# Redesigning a minibinder for a Streptomycetaceae thioesterase domain-containing protein

The target is a thioesterase domain-containing protein from Streptomycetaceae: MPSYTYPCPLRWADADAYGHINNAMFLRYMEEARTRMFREVLAEDEAGRRRHAFVVSRASLDFRAPLHYREDPVDVHVRVAQSRAVSFELTYEIRDADQLYADGATTIVAYNLDTGRPRRLTDTELAFLDRCTEH

The starting minibinder: MRVFVIVDGDPHTVDITPRPDGEADVTLRDFARSKRELPVHNHVLHLPDGTILYVVEAEYAGLDVVITVIVDKDGNIKSEVDEHPN

Co-folded model of the target and the binder:
């Protein structure tokens, strides 16, 4: 079971002249999904969000089938795979019930934008990641 | 490159070999107790100003250890060590 499912809207501008969603857009869809997933642990103000930021150190993506533009969203399933003191991994499937379009992974490093340095995951963030890993 | 750091009062070396793909091979060795290579997980962060952060996660002496080796755009190197009980 995925830790989180985001019904990601597709935009006409994401597609090429043949109606195929540009493969680069899957990285954007992955970002939209993880941003929604982590909304629970966001700081309430911008100063806190800067001190409790996240950066992607590595991303990978495998393309399985072409995705055509359509009005209905595509599902982005997100799972927490690993967590450490300052980093964790997320895995992604971009799909419909019967069709996998892409799968991927990101390594996320906790980061403080004010110091320009990695930071430890907070207890709240660790508890959240632990809940996501257990299902 | 090689950087010397102190973890739990003990000297360690961090050897970092950057790769052409932007990642790095990192070896962490303690010089005091085991005198051996420690298991690590590392990350390379390329900052907009040209600074590169080599972030090294390890365990030593019951501590979760995070070592950050900072290389600025001019090639100046410094390190920071953060230790917490695990």
């Amino acid at each position: 079971m995925p830790s989180y499912t985001y019904p990601c809207p597709l935009r006409w501008a994401d597609a090429d002249a043949y109606g195929h969603i540009n493969n680069a857009m899957f990285l954007r869809y992955m970002e939209e999904a993880r941003t929604r997933m982590f909304r629970e642990v966001l700081a309430e103000d911008e100063a806190g969000r800067r001190r409790h930021a996240f950066v992607v150190s590595r991303a990978s993506l495998d393309f399985r089938a072409p995705l055509h533009y359509r009005e209905d969203p595509v599902d982005v399933h997100v799972r927490v795979a690993q967590s450490r003191a300052v980093s964790f991994e997320l895995t992604y499937e971009i799909r419909d019930a019967d069709q996998l379009y892409a799968d991927g992974a990101t390594t996320i490093v906790a980061y403080n934008l004010d110091t320009g340095r990695p930071r430890r995951l907070t207890d709240t963030e660790l508890a959240f990641l632990d809940r996501c890993t257990e299902h | 490159m090689r950087v010397f750091v102190i973890v739990d009062g003990d000297p360690h070396t961090v050897d970092i070999t950057p790769r052409p793909d932007g990642e790095a091979d990192v070896t962490l060795r303690d010089f005091a107790r085991s005198k051996r290579e420690l298991p690590v997980h590392n990350h390379v962060l390329h900052l907009p100003d040209g600074t590169i952060l080599y972030v090294v996660e390890a365990e030593y002496a019951g501590l979760d250890v995070v070592i950050t080796v900072i290389v600025d755009k001019d090639g100046n190197i410094k390190s920071e060590v953060d230790e917490h009980p695990n």

All structures and outcomes here come from computation, not laboratory measurement.

## V65A, V66Q and I70F

Problem: What do V65A, V66Q and I70F do in the binder's seventh strand?

Solution: This variant is expected to be a weaker binder, so the start remains the running best. Gln66 and Phe70 still meet target Val86 and Arg117, respectively, but Ala65 gives up a glancing contact with target Arg120. That arginine also loses its bonds to binder Asp64 and Asp82, which may outweigh gains elsewhere.

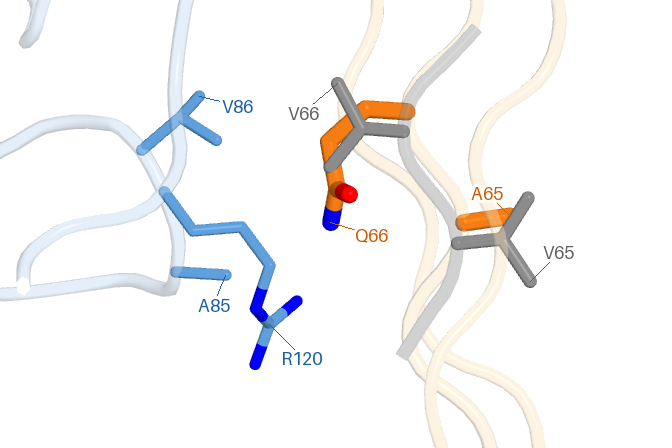
V66Q and V65A beside target Ala85, Val86 and Arg120, with old side chains gray, new ones orange and target residues blue. Throughout, dashed lines are the polar contacts of just the one model drawn; some don't hold up in repeat predictions, and the text doesn't count them.

## D10E, T68V and H84E

Problem: How does the binder respond to D10E, T68V and H84E?

Solution: A stronger binder is expected, and it becomes the running best. On strand eight, Glu84 lies against target Arg120 as histidine did, but its negative charge adds a salt bridge. Val68 offers target Pro118 a less polar partner than threonine, and binder Glu23 gains a bridge to target Arg58. Glu10 makes no lasting contact. No swap can be credited alone.

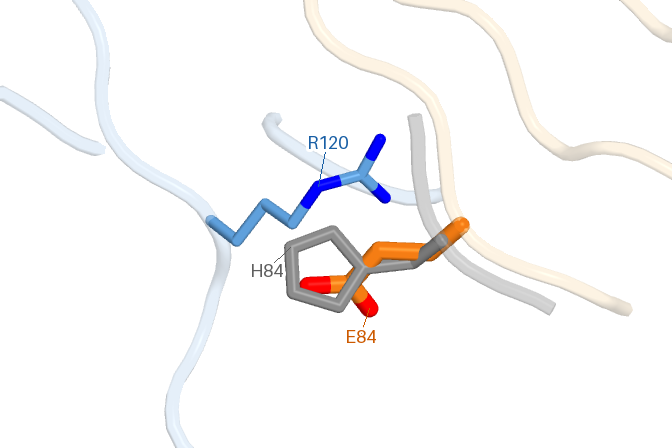
H84E with target Arg120.

## V66A

Problem: What happens when V66A shortens a side chain on strand seven?

Solution: The variant is expected to bind more weakly. Binder Val66 rests against target Val86, whereas alanine only grazes that patch, suggesting that the extra nonpolar bulk matters.

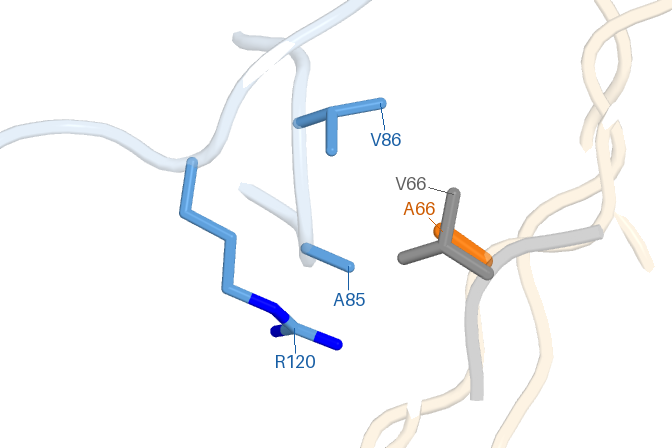
V66A with target Ala85, Val86 and Arg120.

## E23Q, K78M and E80S

Problem: What follows when E23Q, K78M and E80S remove three charges?

Solution: Expect a weaker binder. Met78 ends a likely repulsion from target Arg117, but two salt bridges disappear: binder Glu23 to target Arg58, and binder Glu80 to target Arg117. Their loss probably outweighs the relief.

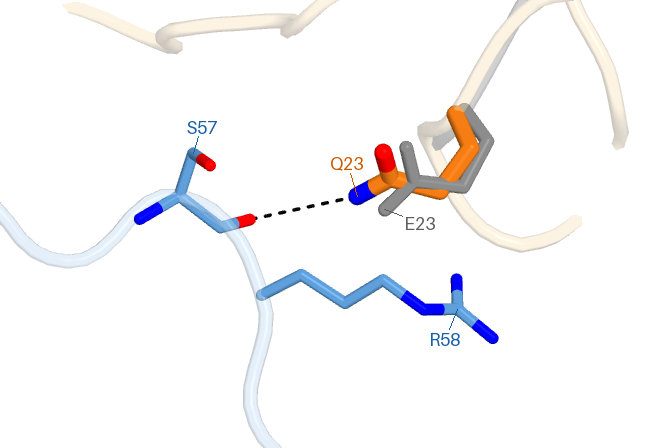
E23Q with target Ser57 and Arg58.

## V40I and H41F

Problem: Do V40I and H41F, where a loop enters strand five, make a difference?

Solution: Predicted binding is about the same, and neither swap is kept. Binder position 40 has no steady partner either way, while the phenylalanine ring takes over histidine's contact with target Arg84.

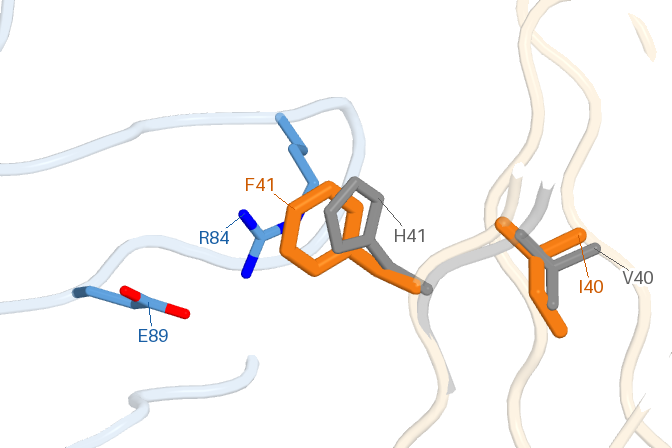
H41F and V40I with target Arg84 and Glu89.

## V55H

Problem: How does V55H fare on strand six?

Solution: It is expected to be a far weaker binder. Binder Val55 sits against target Pro118, where a larger, polar ring may fit poorly. The variant cannot be placed reliably on the target, so its contacts are unknown.

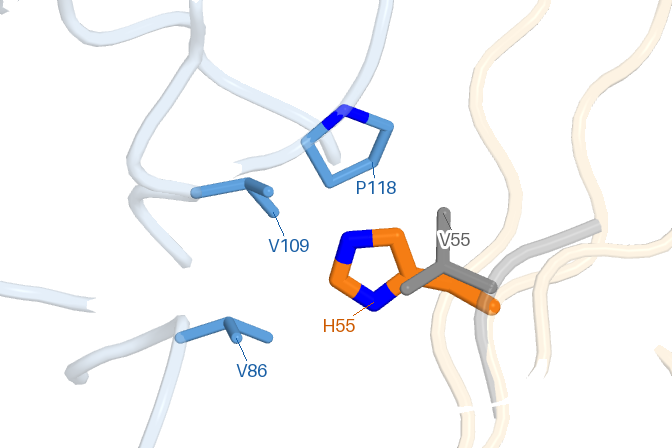
V55H with target Val86, Val109 and Pro118.

## F31D and H41F

Problem: What if H41F comes with the loop swap F31D?

Solution: The pair is expected to make a stronger binder, and both swaps carry forward. Phe41 again preserves the contact with target Arg84, while binder position 31 has no steady contact before or after. H41F's earlier neutral showing points toward F31D, but neither is tested alone, and the contacts do not explain the gain.

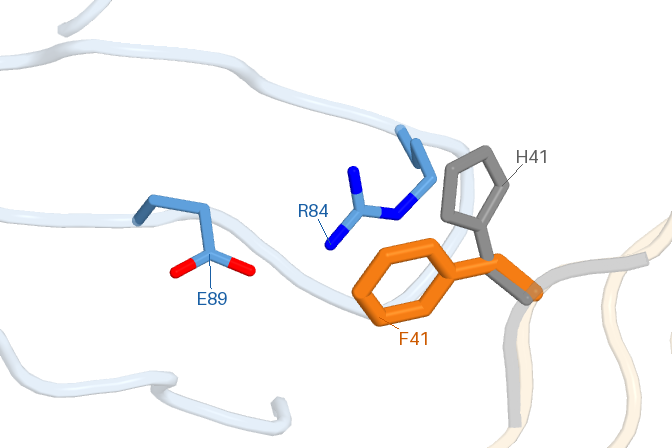
H41F with target Arg84 and Glu89.

## E80D and E84V

Problem: What do E80D and E84V change on strand eight?

Solution: This design is expected to be a weaker binder. Asp80 keeps the charge but, one carbon shorter, apparently cannot reach target Arg117. Val84 still touches target Arg120 but has no charge for a salt bridge.

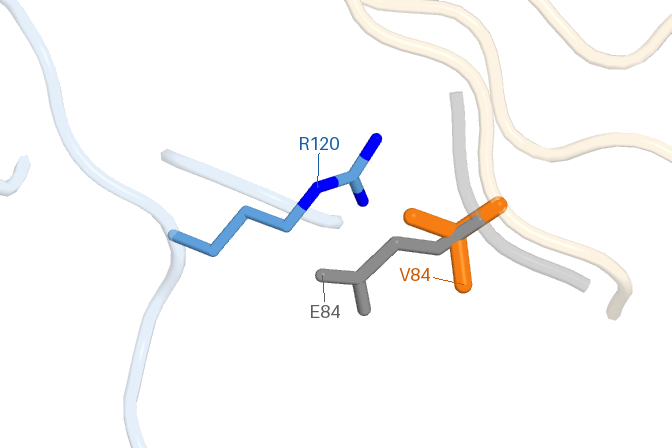
E84V with target Arg120.

## L53I and E80Y

Problem: Where do L53I and E80Y, on strands six and eight, take the design?

Solution: A much weaker binder is expected. Ile53 firms up a faint contact with target Pro118. Tyr80 hydrogen-bonds to that proline's backbone and still touches target Arg117, but forfeits the salt bridge. The lost charge may contribute, though the contacts hardly explain so large a drop.

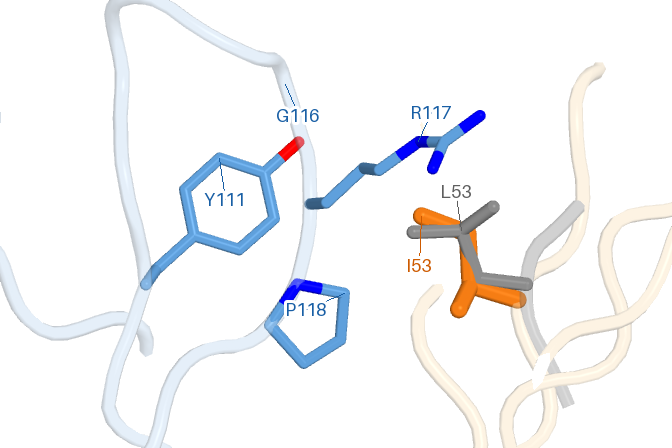
L53I with target Tyr111, Gly116, Arg117 and Pro118.

## I70A

Problem: What does trimming a strand-seven side chain with I70A do?

Solution: Binding is expected to weaken. Binder Ile70 lies along target Arg117, which alanine scarcely reaches. Binder Glu80 also stops nestling against that arginine, so isoleucine may help hold it in position.

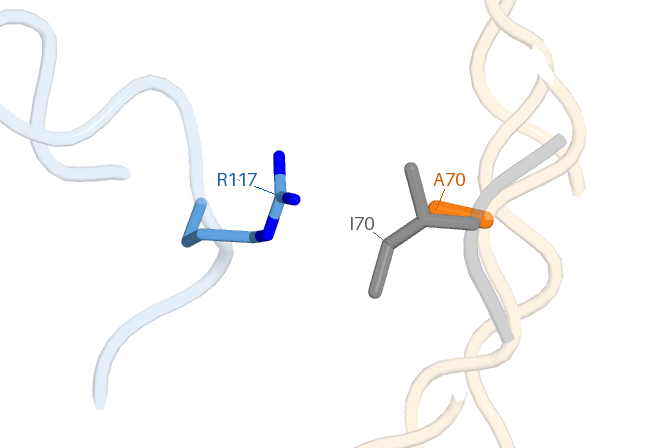
I70A with target Arg117.

## L45I, L47F and E83T

Problem: How do L45I and L47F on strand five combine with E83T on strand eight?

Solution: Together they are expected to give a far weaker binder. Binder Leu45 spans target Val55, Ser57, Val109 and Tyr111, while isoleucine, branching nearer the backbone, retains only Val109. Phe47's closer contact with target Tyr111 apparently cannot compensate. Binder position 83 merely brushes target Arg120 either way.

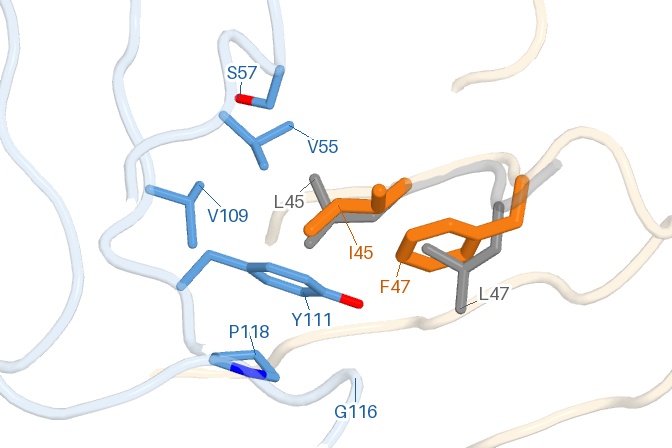
L45I and L47F with target Val55, Ser57, Val109, Tyr111, Gly116 and Pro118.

## D30N

Problem: Does neutralizing a strand-three charge with D30N matter?

Solution: Expected binding is essentially unchanged, and the running best stands. Neither side chain steadily touches the target, which fits that result.

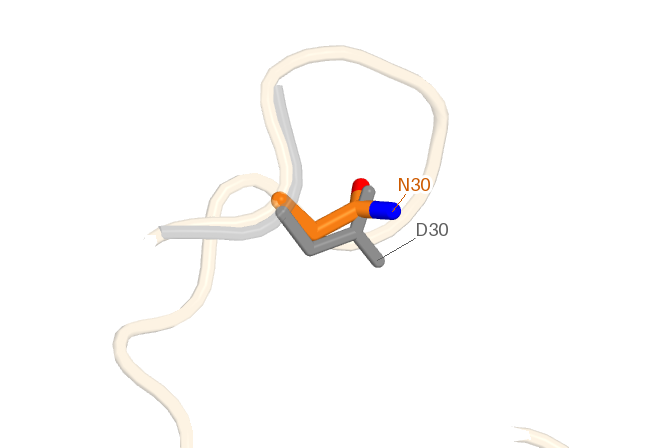
D30N, with no target residue close enough to draw.

## L53H and V55I

Problem: What comes of pairing L53H and V55I on strand six?

Solution: The result is expected to be a weaker binder. His53, like leucine, only skims the target, and Ile55 keeps the contact with target Pro118. However, binder Leu45 loses target Val109, hinting that the swaps disturb neighboring packing.

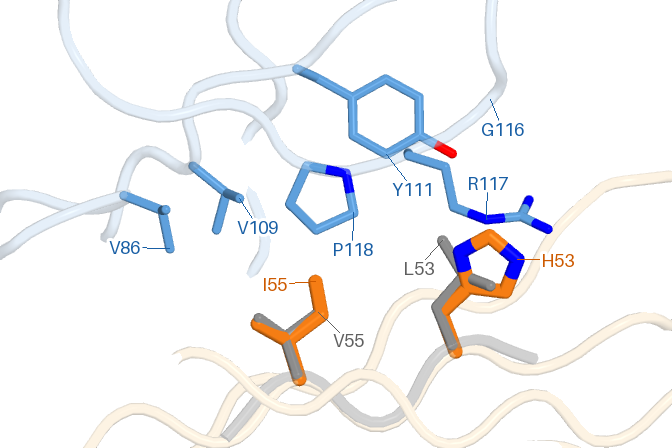
L53H and V55I with target Val86, Val109, Tyr111, Gly116, Arg117 and Pro118.

## H43T

Problem: What happens when H43T puts a smaller polar residue on strand five?

Solution: This variant is expected to be a stronger binder and becomes the running best. Histidine hydrogen-bonds to target Ser87 and touches target Val109. Threonine instead sits against target Ser57 and hydrogen-bonds to it. This swap alone earns the credit, plausibly because a compact hydroxyl-bearing side chain fits better.

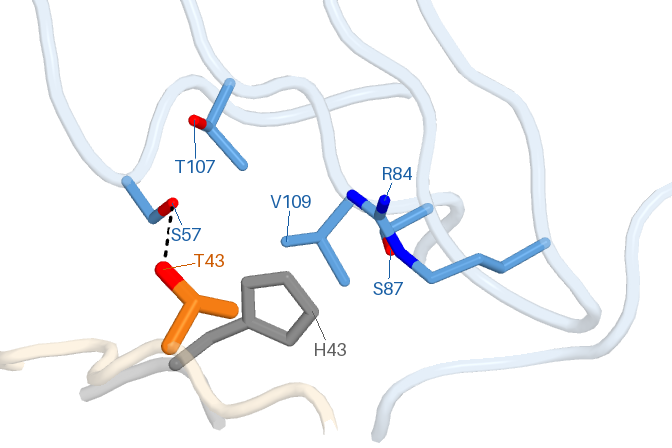
H43T with target Ser57, Arg84, Ser87, Thr107 and Val109.

## D82G

Problem: What if D82G removes a side chain from strand eight?

Solution: The variant is expected to bind about equally well and is not kept. The salt bridge to target Arg120 vanishes, but the binder's backbone hydrogen bond to it survives and may be the more important link.

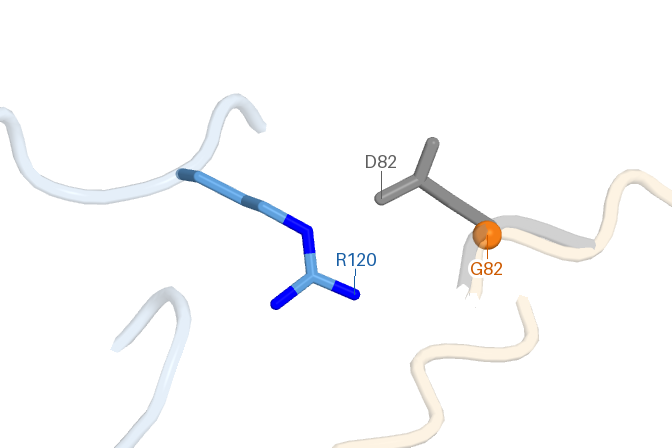
D82G with target Arg120.

## L45F, E80N and E84A

Problem: How do L45F, E80N and E84A play out together?

Solution: Expect a much weaker binder. Asn80 loses target Arg117, salt bridge included, and Ala84 hardly reaches target Arg120. The bulkier Phe45 trades target Ser57 for Pro118, while binder Thr43 and Val68 lose those respective partners. Crowding and lost charge could both contribute.

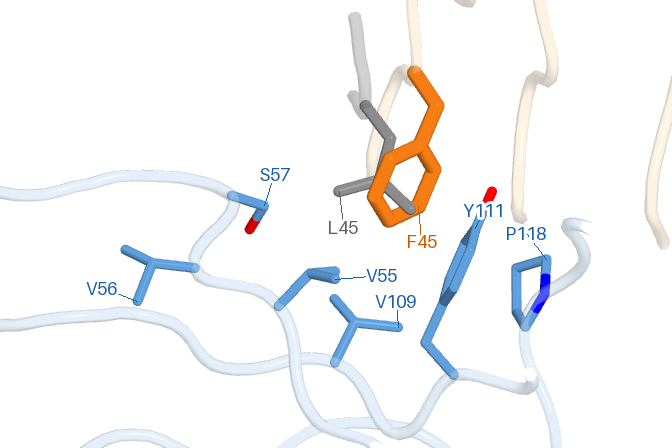
L45F with target Val55, Val56, Ser57, Val109, Tyr111 and Pro118.

## The final design

The overall best carries D10E, F31D, H41F, H43T, T68V and H84E, and is expected to be a far stronger binder than the start.

Its sequence: MRVFVIVDGEPHTVDITPRPDGEADVTLRDDARSKRELPVFNTVLHLPDGTILYVVEAEYAGLDVVIVVIVDKDGNIKSEVDEEPN

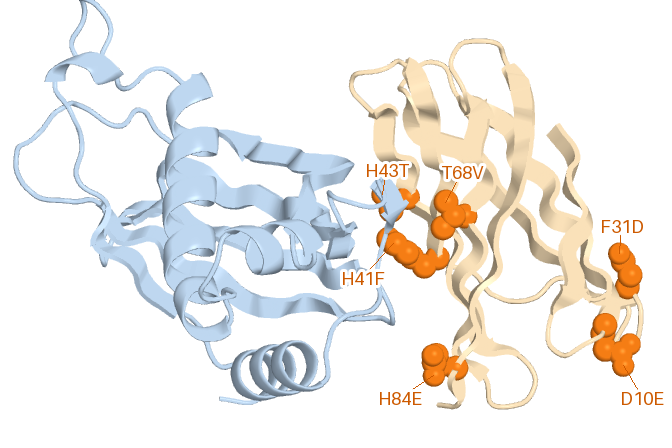
The final complex, with the target pale blue, the binder pale orange and side chains that differ from the start as orange spheres.

## What this target wants

The predictions favor closely fitted nonpolar side chains: binder Leu45 across target Val55, Ser57, Val109 and Tyr111, binder Val55 and Val68 on target Pro118, and binder Val66 and Ile70 against target Val86 and Arg117, respectively. They also favor a small hydrogen-bonding residue, Thr43, opposite target Ser57.

Around these, the models prefer glutamates facing arginines. Binder Glu23 and Glu80 bridge to target Arg58 and Arg117, while binder Glu84 touches target Arg120, though its salt bridge is absent from the final model. Binder Glu57 bonds with target Arg84 through Ser87 but is never varied.

The variants predicted to be weaker suggest what to avoid in the binder: reshaping Leu45, enlarging Val55, trimming Val66 or Ile70, and giving up Glu80's reach or charge. Only V55H, V66A and I70A show such a penalty alone, so the other warnings are less certain.